Target: Glycosyltransferase 2-like domain-containing protein from Methylobacterium tardum (possibly a single domain of it).

Target sequence: MNTSGQTICLSMIVKNEAHCIRRCLDSVRPIIDHWVIVDTGSTDGTQDVIRSAMADLPGRLVERPWVDFAHNRSEALALARPHGTYSLIIDADDELVIPPGFTIPKLDIPSYSFTISDRHTEYARIQLVSNALSWC

Starting nanobody, numbered sequentially along the chain: QVQLVESGGGLVQPGGSLRLSCVASGFTFSDYTMNWFRQAPGKEREFVAGVRSVNGYIYYADSVKGRFTVSRDDAKNTVYLQMNSLKPEDTGVYYCKRRRRFSTDSLWGQGTQVTVSS

Here is the predicted structure of the unmutated complex.
Amino acid sequence: MNTSGQTICLSMIVKNEAHCIRRCLDSVRPIIDHWVIVDTGSTDGTQDVIRSAMADLPGRLVERPWVDFAHNRSEALALARPHGTYSLIIDADDELVIPPGFTIPKLDIPSYSFTISDRHTEYARIQLVSNALSWC
Amino acid sequence: QVQLVESGGGLVQPGGSLRLSCVASGFTFSDYTMNWFRQAPGKEREFVAGVRSVNGYIYYADSVKGRFTVSRDDAKNTVYLQMNSLKPEDTGVYYCKRRRRFSTDSLWGQGTQVTVSS
Repeated sequence: MNTSGQTICLSMIVKNEAHCIRRCLDSVRPIIDHWVIVDTGSTDGTQDVIRSAMADLPGRLVERPWVDFAHNRSEALALARPHGTYSLIIDADDELVIPPGFTIPKLDIPSYSFTISDRHTEYARIQLVSNALSWC
Repeated sequence: QVQLVESGGGLVQPGGSLRLSCVASGFTFSDYTMNWFRQAPGKEREFVAGVRSVNGYIYYADSVKGRFTVSRDDAKNTVYLQMNSLKPEDTGVYYCKRRRRFSTDSLWGQGTQVTVSS
């Protein structure tokens, strides 16, 4: 439910994740309103999987060189910032775990953690960050 | 039965204008974000413009910003795309799409062909 004016933009950096990224993307599709994915030099067809998986949602696939994690993460967050009041961060090899009946609460604090799965374990990680704050 | 029917496409010269309509039926239109997508031959669908159900928030792809205007009329269950200053790169089949969080529905209409050719 999106009655509070809160919106969620996916923000990802990826390289050579064709084998796993669809599982990740399918898991976040139920809760995002927009997507920004920065590809830092994939050569394995990752871009084609992204375009296919996200074809029915507003978003951008952006090509940028890899510099380092902090730089590329900050760049991806900056690109996502205009497209949601929060950005959702998830790695391509993880899957967001949404329990049955879950609804998104009113979003009013700087960050939220979600349960993620890497096919072996489930654990909580900060996944949703407010675009009203500067993150780096 | 849930339906989305796009119309208003056609052949136009570069620099021309077209107005697309998408008429919806079978659901509570005002609950859904309405987006326009396009697909050129041999390419994947790409986002063009959208208008969210919440506050009527509007957003555009960079390639169309300043040239296209999206709007919605909830009383008529219709979303519009006004396309001005058309370029050959805008050629494709244009689709509207509804979206709500936790929707399992993948409904697409038949689309409407837009051809920009000198």

All structures and changes in binding described here are computed predictions, not measurements.

## Variant 1

Problem: What happens when p.Tyr57Phe/p.Phe102Tyr removes a hydroxyl from the starting binder's CDR2 and adds one to CDR3?

Solution: The variant comes out behind in the prediction, and the start remains the running best. Binder Tyr57 hydrogen-bonds to the backbone of target Pro82, which a phenylalanine side chain cannot do. Binder Phe102 rests on target Pro30, Ile31 and Ile104. The variant has no reliable pose, so neither swap can be singled out.

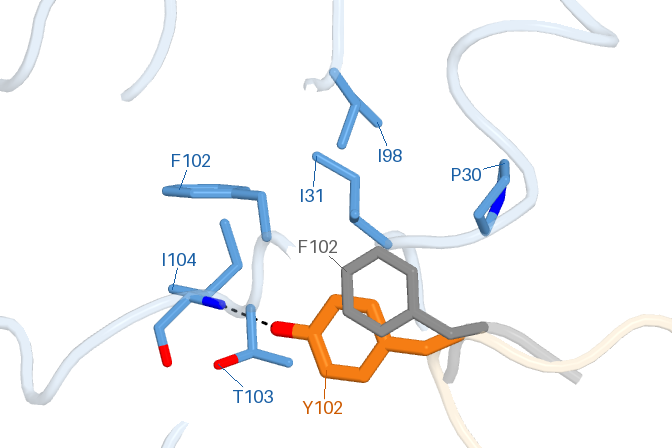
The p.Phe102Tyr swap near target Pro30, Ile31 and Ile104, with the old side chain gray, the new one orange and target residues blue. Here and below, any dashes link polar atoms that lie close in one sampled model; only those that persist from model to model count as bonds in the text.

## Variant 2

Problem: How does p.Val54Tyr/p.Tyr57Leu/p.Phe102Leu compare with the start?

Solution: It falls behind in the prediction and is dropped. A large ring replaces the CDR2 valine touching target Gly5, while leucines replace the binder's hydrogen-bonding Tyr57 and nonpolar Phe102. Losing those rings may matter, but no dependable pose shows it.

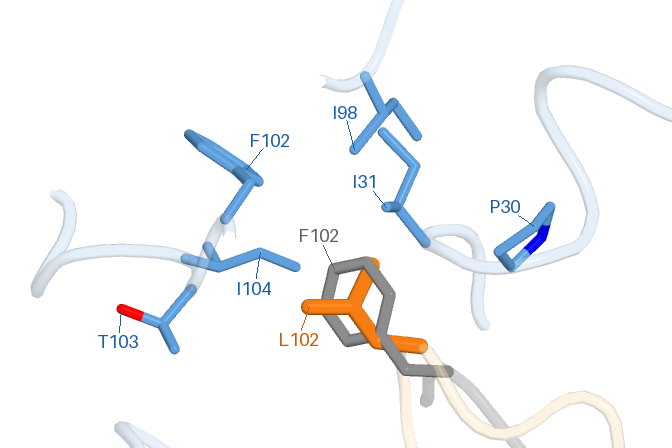
The p.Phe102Leu swap beside target Pro30, Ile31 and Ile104.

## Variant 3

Problem: What follows from p.Tyr59Asp/p.Lys97Arg, in CDR2 and CDR3 respectively?

Solution: This pair comes out ahead in the prediction and becomes the running best. Binder Tyr59 lay against target His34 and Pro58; Asp59 instead hydrogen-bonds to target His34 and His83, natural partners for a carboxylate. Where binder Lys97 merely touched target Asp56, Arg97 adds a salt bridge and a hydrogen bond to its backbone. Either swap, or both, could explain the gain.

Neighbours adjust too. Binder Arg52 trades hydrogen bonds with target Thr7 and His83 for a salt bridge to target Asp33. Binder Phe47 reaches target His34, binder Tyr57 meets target Thr7, and binder Val54 leaves target Gly5.

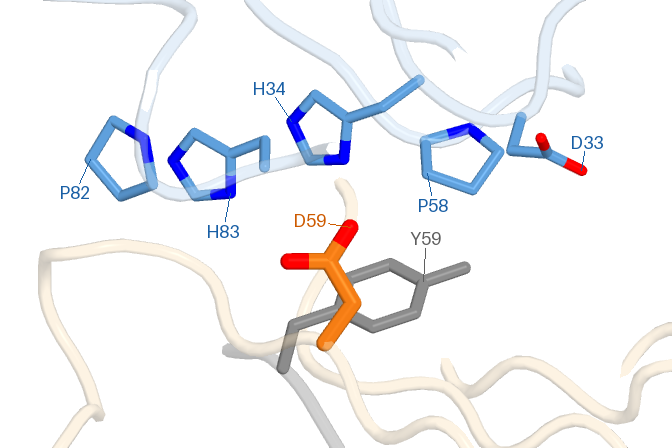
The p.Tyr59Asp swap among target His34, Pro58 and His83.

## Variant 4

Problem: Starting from that design, what does p.Asp59Glu/p.Arg101Thr do?

Solution: The prediction puts it far behind, with no trustworthy pose, and neither swap is kept. Glutamate lengthens the binder's histidine-binding acid. In CDR3, Arg101 lies along target Pro30, Ile31 and Ile104, bonds to the Ile31 backbone and pairs with target Asp33; threonine is short and uncharged. Either change could be responsible.

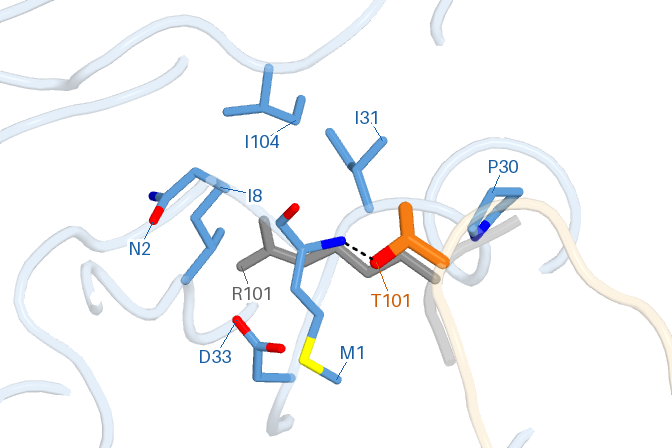
The p.Arg101Thr swap near target Pro30, Ile31, Asp33 and Ile104.

## Variant 5

Problem: How does the running best respond to p.Arg97Tyr alone?

Solution: It comes out far behind in the prediction, so Arg97 stays. The binder's arginine grips target Asp56 through both side chain and backbone. No credible pose emerges for tyrosine, whose long, rigid ring may fit poorly beside that loop residue.

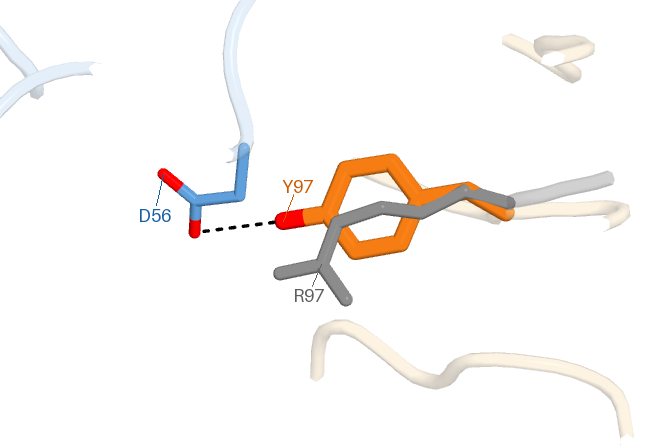
The p.Arg97Tyr swap next to target Asp56.

## Variant 6

Problem: What is the effect of rewriting CDR3 with p.Arg99Glu/p.Arg101Leu/p.Phe102Tyr?

Solution: The variant lands behind in the prediction and is set aside. It also docks differently. Binder Arg99 had hydrogen-bonded to the backbone of target Arg29 and Ile32, whereas Glu99 only grazes target Ile109 and Tyr112. Binder Leu101 and Tyr102 sit away from target Pro30 and Ile31, on a patch including the target's own Phe102 and Phe114. Glutamate cannot donate bonds to backbone carbonyls, which may explain the move, though no swap is isolated.

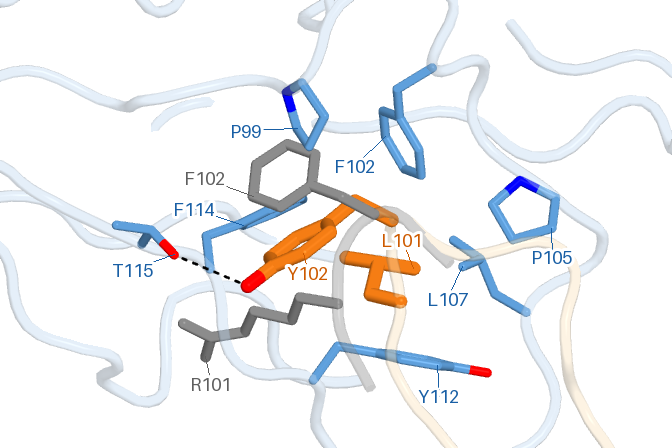
The p.Arg101Leu/p.Phe102Tyr swaps near target Pro99, Phe102, Tyr112 and Phe114, with the old binder overlaid on the variant's pose.

## Variant 7

Problem: What about the single CDR3 swap p.Arg99Ile?

Solution: Isoleucine comes out far behind in the prediction, without a convincing pose, and Arg99 is retained. The new side chain might imitate arginine's packing on target Leu57, but not its hydrogen bonds to the backbone of target Arg29 and Ile32. This position appears to need a long hydrogen-bond donor.

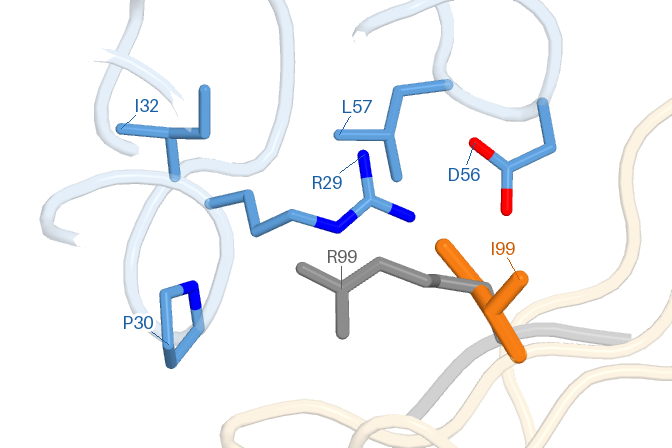
The p.Arg99Ile swap near target Arg29, Ile32 and Leu57, overlaid on the earlier design's pose.

## Variant 8

Problem: Where does the CDR2 combination p.Arg52Phe/p.Tyr57Ser/p.Asp59Leu stand?

Solution: It stands far behind in the prediction and is discarded. Binder Arg52 pairs with target Asp33 and bonds to the backbone of target Gln6. Binder Tyr57 by now bonds to the backbone of target His83, and binder Asp59 holds target His34 and His83. Stripping this polar network plausibly explains the lack of a firm pose, but the blame cannot be divided.

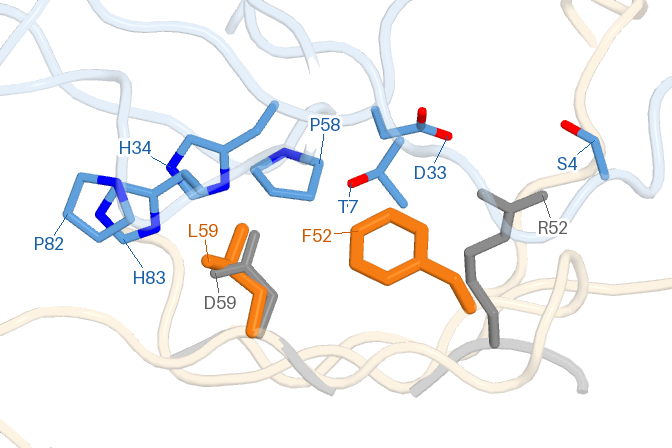
The p.Arg52Phe/p.Asp59Leu swaps near target Thr7, Asp33, His34 and His83, overlaid on the earlier design's pose.

## Variant 9

Problem: How does p.Val54Ile/p.Tyr57Asp/p.Phe102Asp fare?

Solution: In the prediction it comes out behind, leaving the running best unchanged. Binder Ile54 picks up target Met1, but binder Asp57 only brushes Met1 and Thr7 and lacks tyrosine's bond to target His83. Binder Asp102 keeps no steady contact, giving up the packing on target Pro30 and Ile31 and a backbone bond to Pro30. Binder Arg101 also loses target Ile104. Small acids seem poor substitutes for these rings.

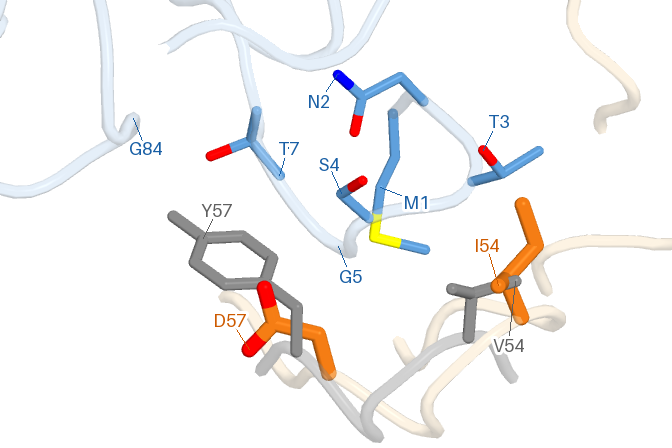
The p.Val54Ile/p.Tyr57Asp swaps near target Met1, Gly5 and Thr7.

## Variant 10

Problem: What comes of p.Asn35Ser/p.Arg101Asp, spanning CDR1 and CDR3?

Solution: The pair finishes far behind in the prediction, with no reliable pose, and is not kept. Binder Asn35 only skims target Pro58, so position 101 is the likelier, unproven, cause. Aspartate there would bring a like charge toward target Asp33 and offer target Ile31 little nonpolar surface.

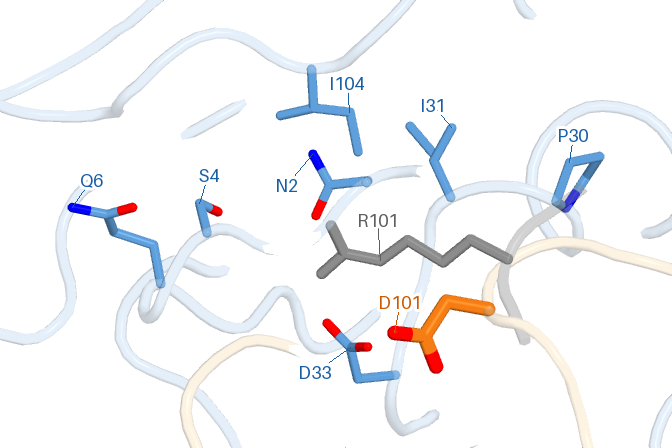
The p.Arg101Asp swap near target Ile31 and Asp33, overlaid on the earlier design's pose.

## Variant 11

Problem: What if p.Arg101Gly removes that CDR3 side chain altogether?

Solution: Glycine comes out far behind in the prediction, so Arg101 remains. No dependable pose is found. The swap removes both the packing on target Ile31 and the salt bridge to target Asp33, and may loosen the loop. A substantial side chain seems necessary, though this does not show that it must be charged.

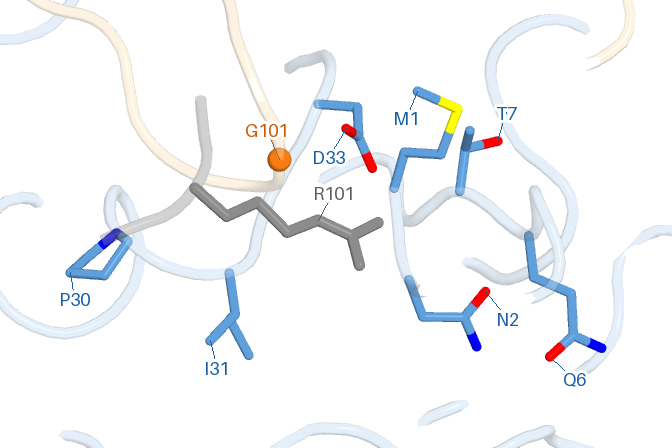
The p.Arg101Gly swap beside target Pro30, Ile31 and Asp33.

## Variant 12

Problem: How does p.Val54Gln/p.Arg101Leu/p.Phe102Tyr measure up?

Solution: It comes out ahead in the prediction, and all three swaps enter the running best. Binder Leu101 forgoes the salt bridge to target Asp33 but still packs on target Ile31, suggesting that nonpolar bulk can suffice. Binder Tyr102 preserves phenylalanine's contacts with target Pro30 and Ile31, adds packing on target Thr103 and hydrogen-bonds to the backbone of target Ile104. Binder Gln54, like the valine, makes no steady contact. Meanwhile, binder Arg97 now lies near the like-charged target Arg29.

Credit cannot go to one swap. The same CDR3 pair appeared in variant 6, which further implicates Glu99 there.

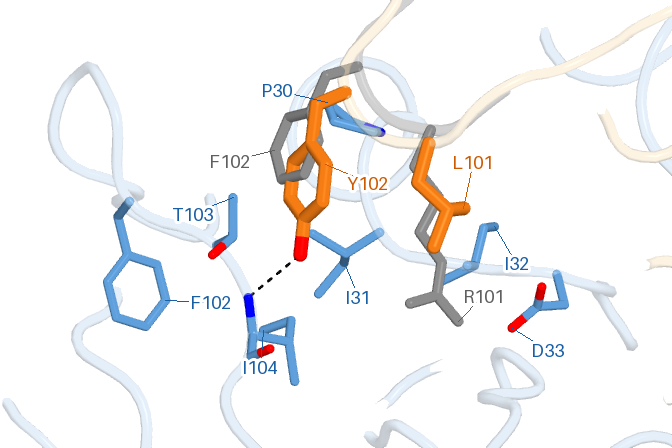
The p.Arg101Leu/p.Phe102Tyr swaps among target Pro30, Ile31, Thr103 and Ile104.

## Variant 13

Problem: Applied to this design, what does p.Tyr57Ile/p.Leu101Arg change?

Solution: The result is behind in the prediction, so Tyr57 and Leu101 stay. Binder Arg101 regains its salt bridge to target Asp33 and its bond to the target Ile31 backbone, and binder Arg97 no longer crowds target Arg29. However, binder Ile57 packs on target Gly5 and Thr7 without tyrosine's bond to the target His83 backbone. That loss may outweigh the gains, although the swaps are not tested separately.

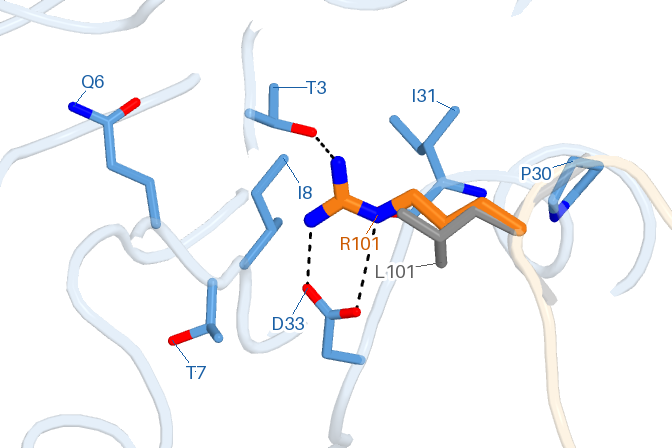
The p.Leu101Arg swap near target Ile31 and Asp33.

## Variant 14

Problem: What does p.Tyr102Arg do at this CDR3 position?

Solution: Arginine trails far behind in the prediction, with no credible pose, and Tyr102 is kept. The binder's ring covers target Pro30, Ile31 and Thr103. A flexible, charged chain probably suits this largely nonpolar patch poorly, even though it can donate hydrogen bonds.

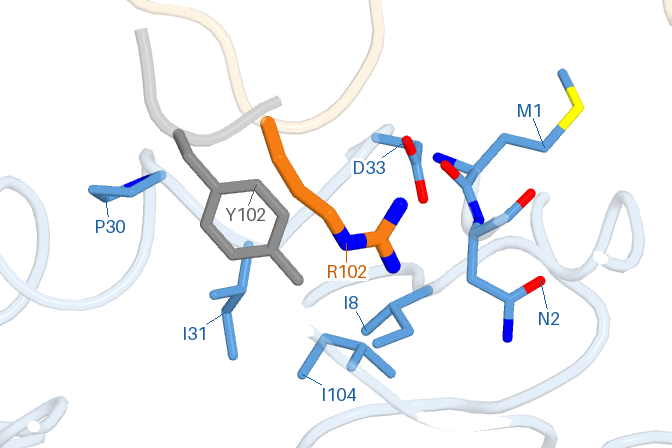
The p.Tyr102Arg swap near target Pro30, Ile31 and Ile104.

## Variant 15

Problem: What difference does one extra methylene make in p.Asp59Glu?

Solution: This variant comes out far behind in the prediction, and Asp59 stays. No firm pose is obtained. With the charge unchanged, geometry is the likely issue: binder Asp59 hydrogen-bonds to target His34 and His83, and a longer acid may overshoot. This swap could by itself account for variant 4.

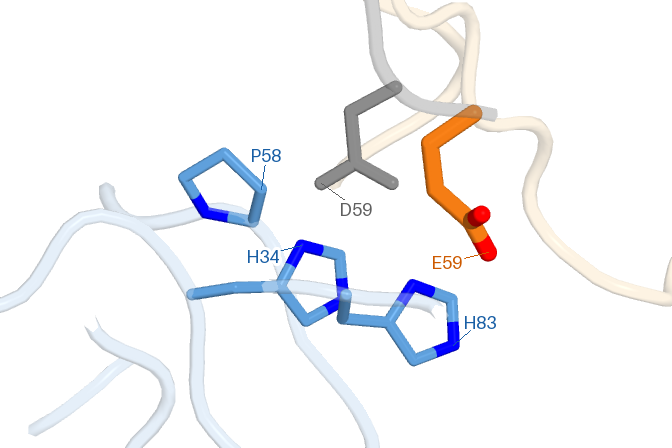
The p.Asp59Glu swap beside target His34, Pro58 and His83.

## Variant 16

Problem: How does p.Arg97His, at the base of CDR3, compare?

Solution: Histidine comes out ahead in the prediction and joins the running best. Binder Arg97 had a salt bridge to target Asp56 but sat close to target Arg29. His97 hydrogen-bonds to the Asp56 backbone, and binder Ser106 gains a bond to Asp56. Being mostly neutral, histidine probably relieves the repulsion, while being compact enough to fit where tyrosine apparently could not.

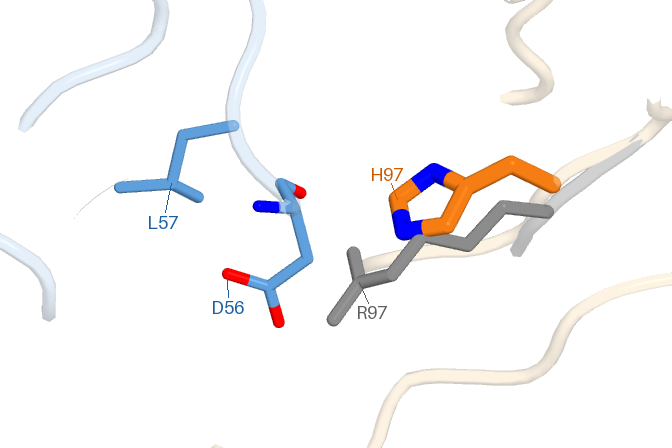
The p.Arg97His swap next to target Asp56 and Leu57.

## Variant 17

Problem: What happens when p.Tyr102Ser keeps a hydroxyl but removes the ring?

Solution: The prediction places it far behind, so Tyr102 remains. Binder Ser102 makes only glancing contact with target Pro30, losing the packing on target Ile31 and Thr103 and the bonds to the target Pro30 and Ile104 backbones. Binder Arg52, His97 and Arg99 lose bonds to the backbone of target Gln6, Asp56 and Ile32 respectively, despite some new packing on target Met1 and Asp56. The ring seems to steady the wider interface.

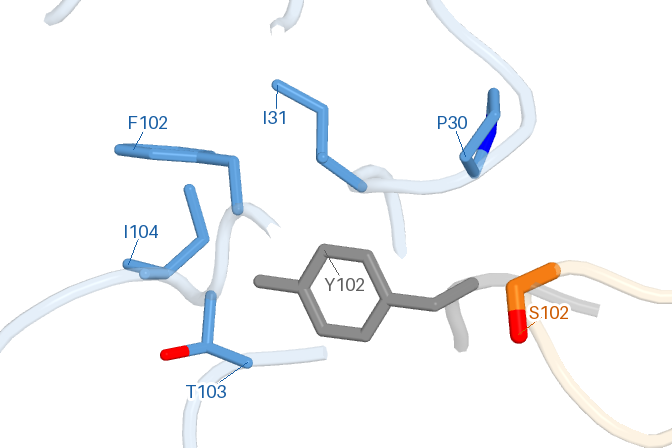
The p.Tyr102Ser swap near target Pro30, Ile31, Thr103 and Ile104.

## The final design

The best design overall is variant 16, carrying p.Val54Gln/p.Tyr59Asp/p.Lys97His/p.Arg101Leu/p.Phe102Tyr. It comes out far ahead of the start in the prediction, with a confidently modelled interface.

Final sequence: QVQLVESGGGLVQPGGSLRLSCVASGFTFSDYTMNWFRQAPGKEREFVAGVRSQNGYIDYADSVKGRFTVSRDDAKNTVYLQMNSLKPEDTGVYYCHRRRLYSTDSLWGQGTQVTVSS

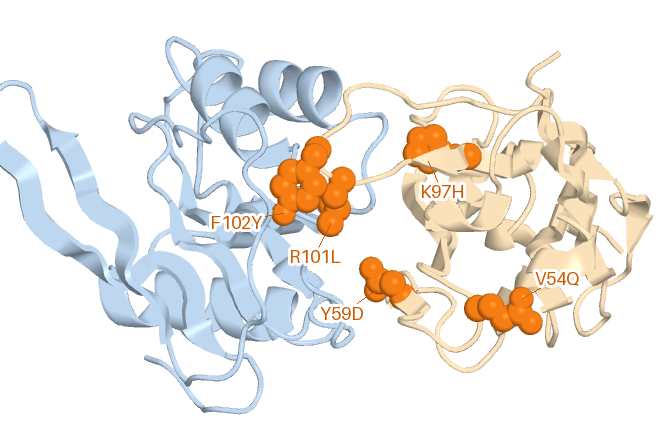
The whole final complex, with the target pale blue, the binder pale orange and side chains that differ from the start as orange spheres.

## What the predictions favor

In the binder's CDR3, the predictions favor Arg99 donating hydrogen bonds to the backbone of target Arg29 and Ile32, and an aromatic ring at 102 over target Pro30 and Ile31, with tyrosine also reaching target Ile104. Position 101 suits a sizeable side chain against target Ile31, either leucine or arginine. Position 97 suits a compact, polar histidine beside target Asp56.

In CDR2, they favor the short acid Asp59 at target His34 and His83. Arg52, paired with target Asp33, and Tyr57, bonded to the backbone of target His83 and Gly84, look worth keeping, though neither is changed alone. Position 54 makes no steady contact.

The unvaried framework completes the modelled interface. Binder Phe37, Phe47 and Trp108 together cover the target's Asp56–Pro58 loop, and binder Asp62 pairs with target Arg60.

The predictions argue against glutamate at binder position 59, tyrosine at 97, replacing Arg99 with a nonpolar or acidic residue, small side chains at 101, and small or charged ones at 102. They also suggest keeping positive charge away from target Arg29.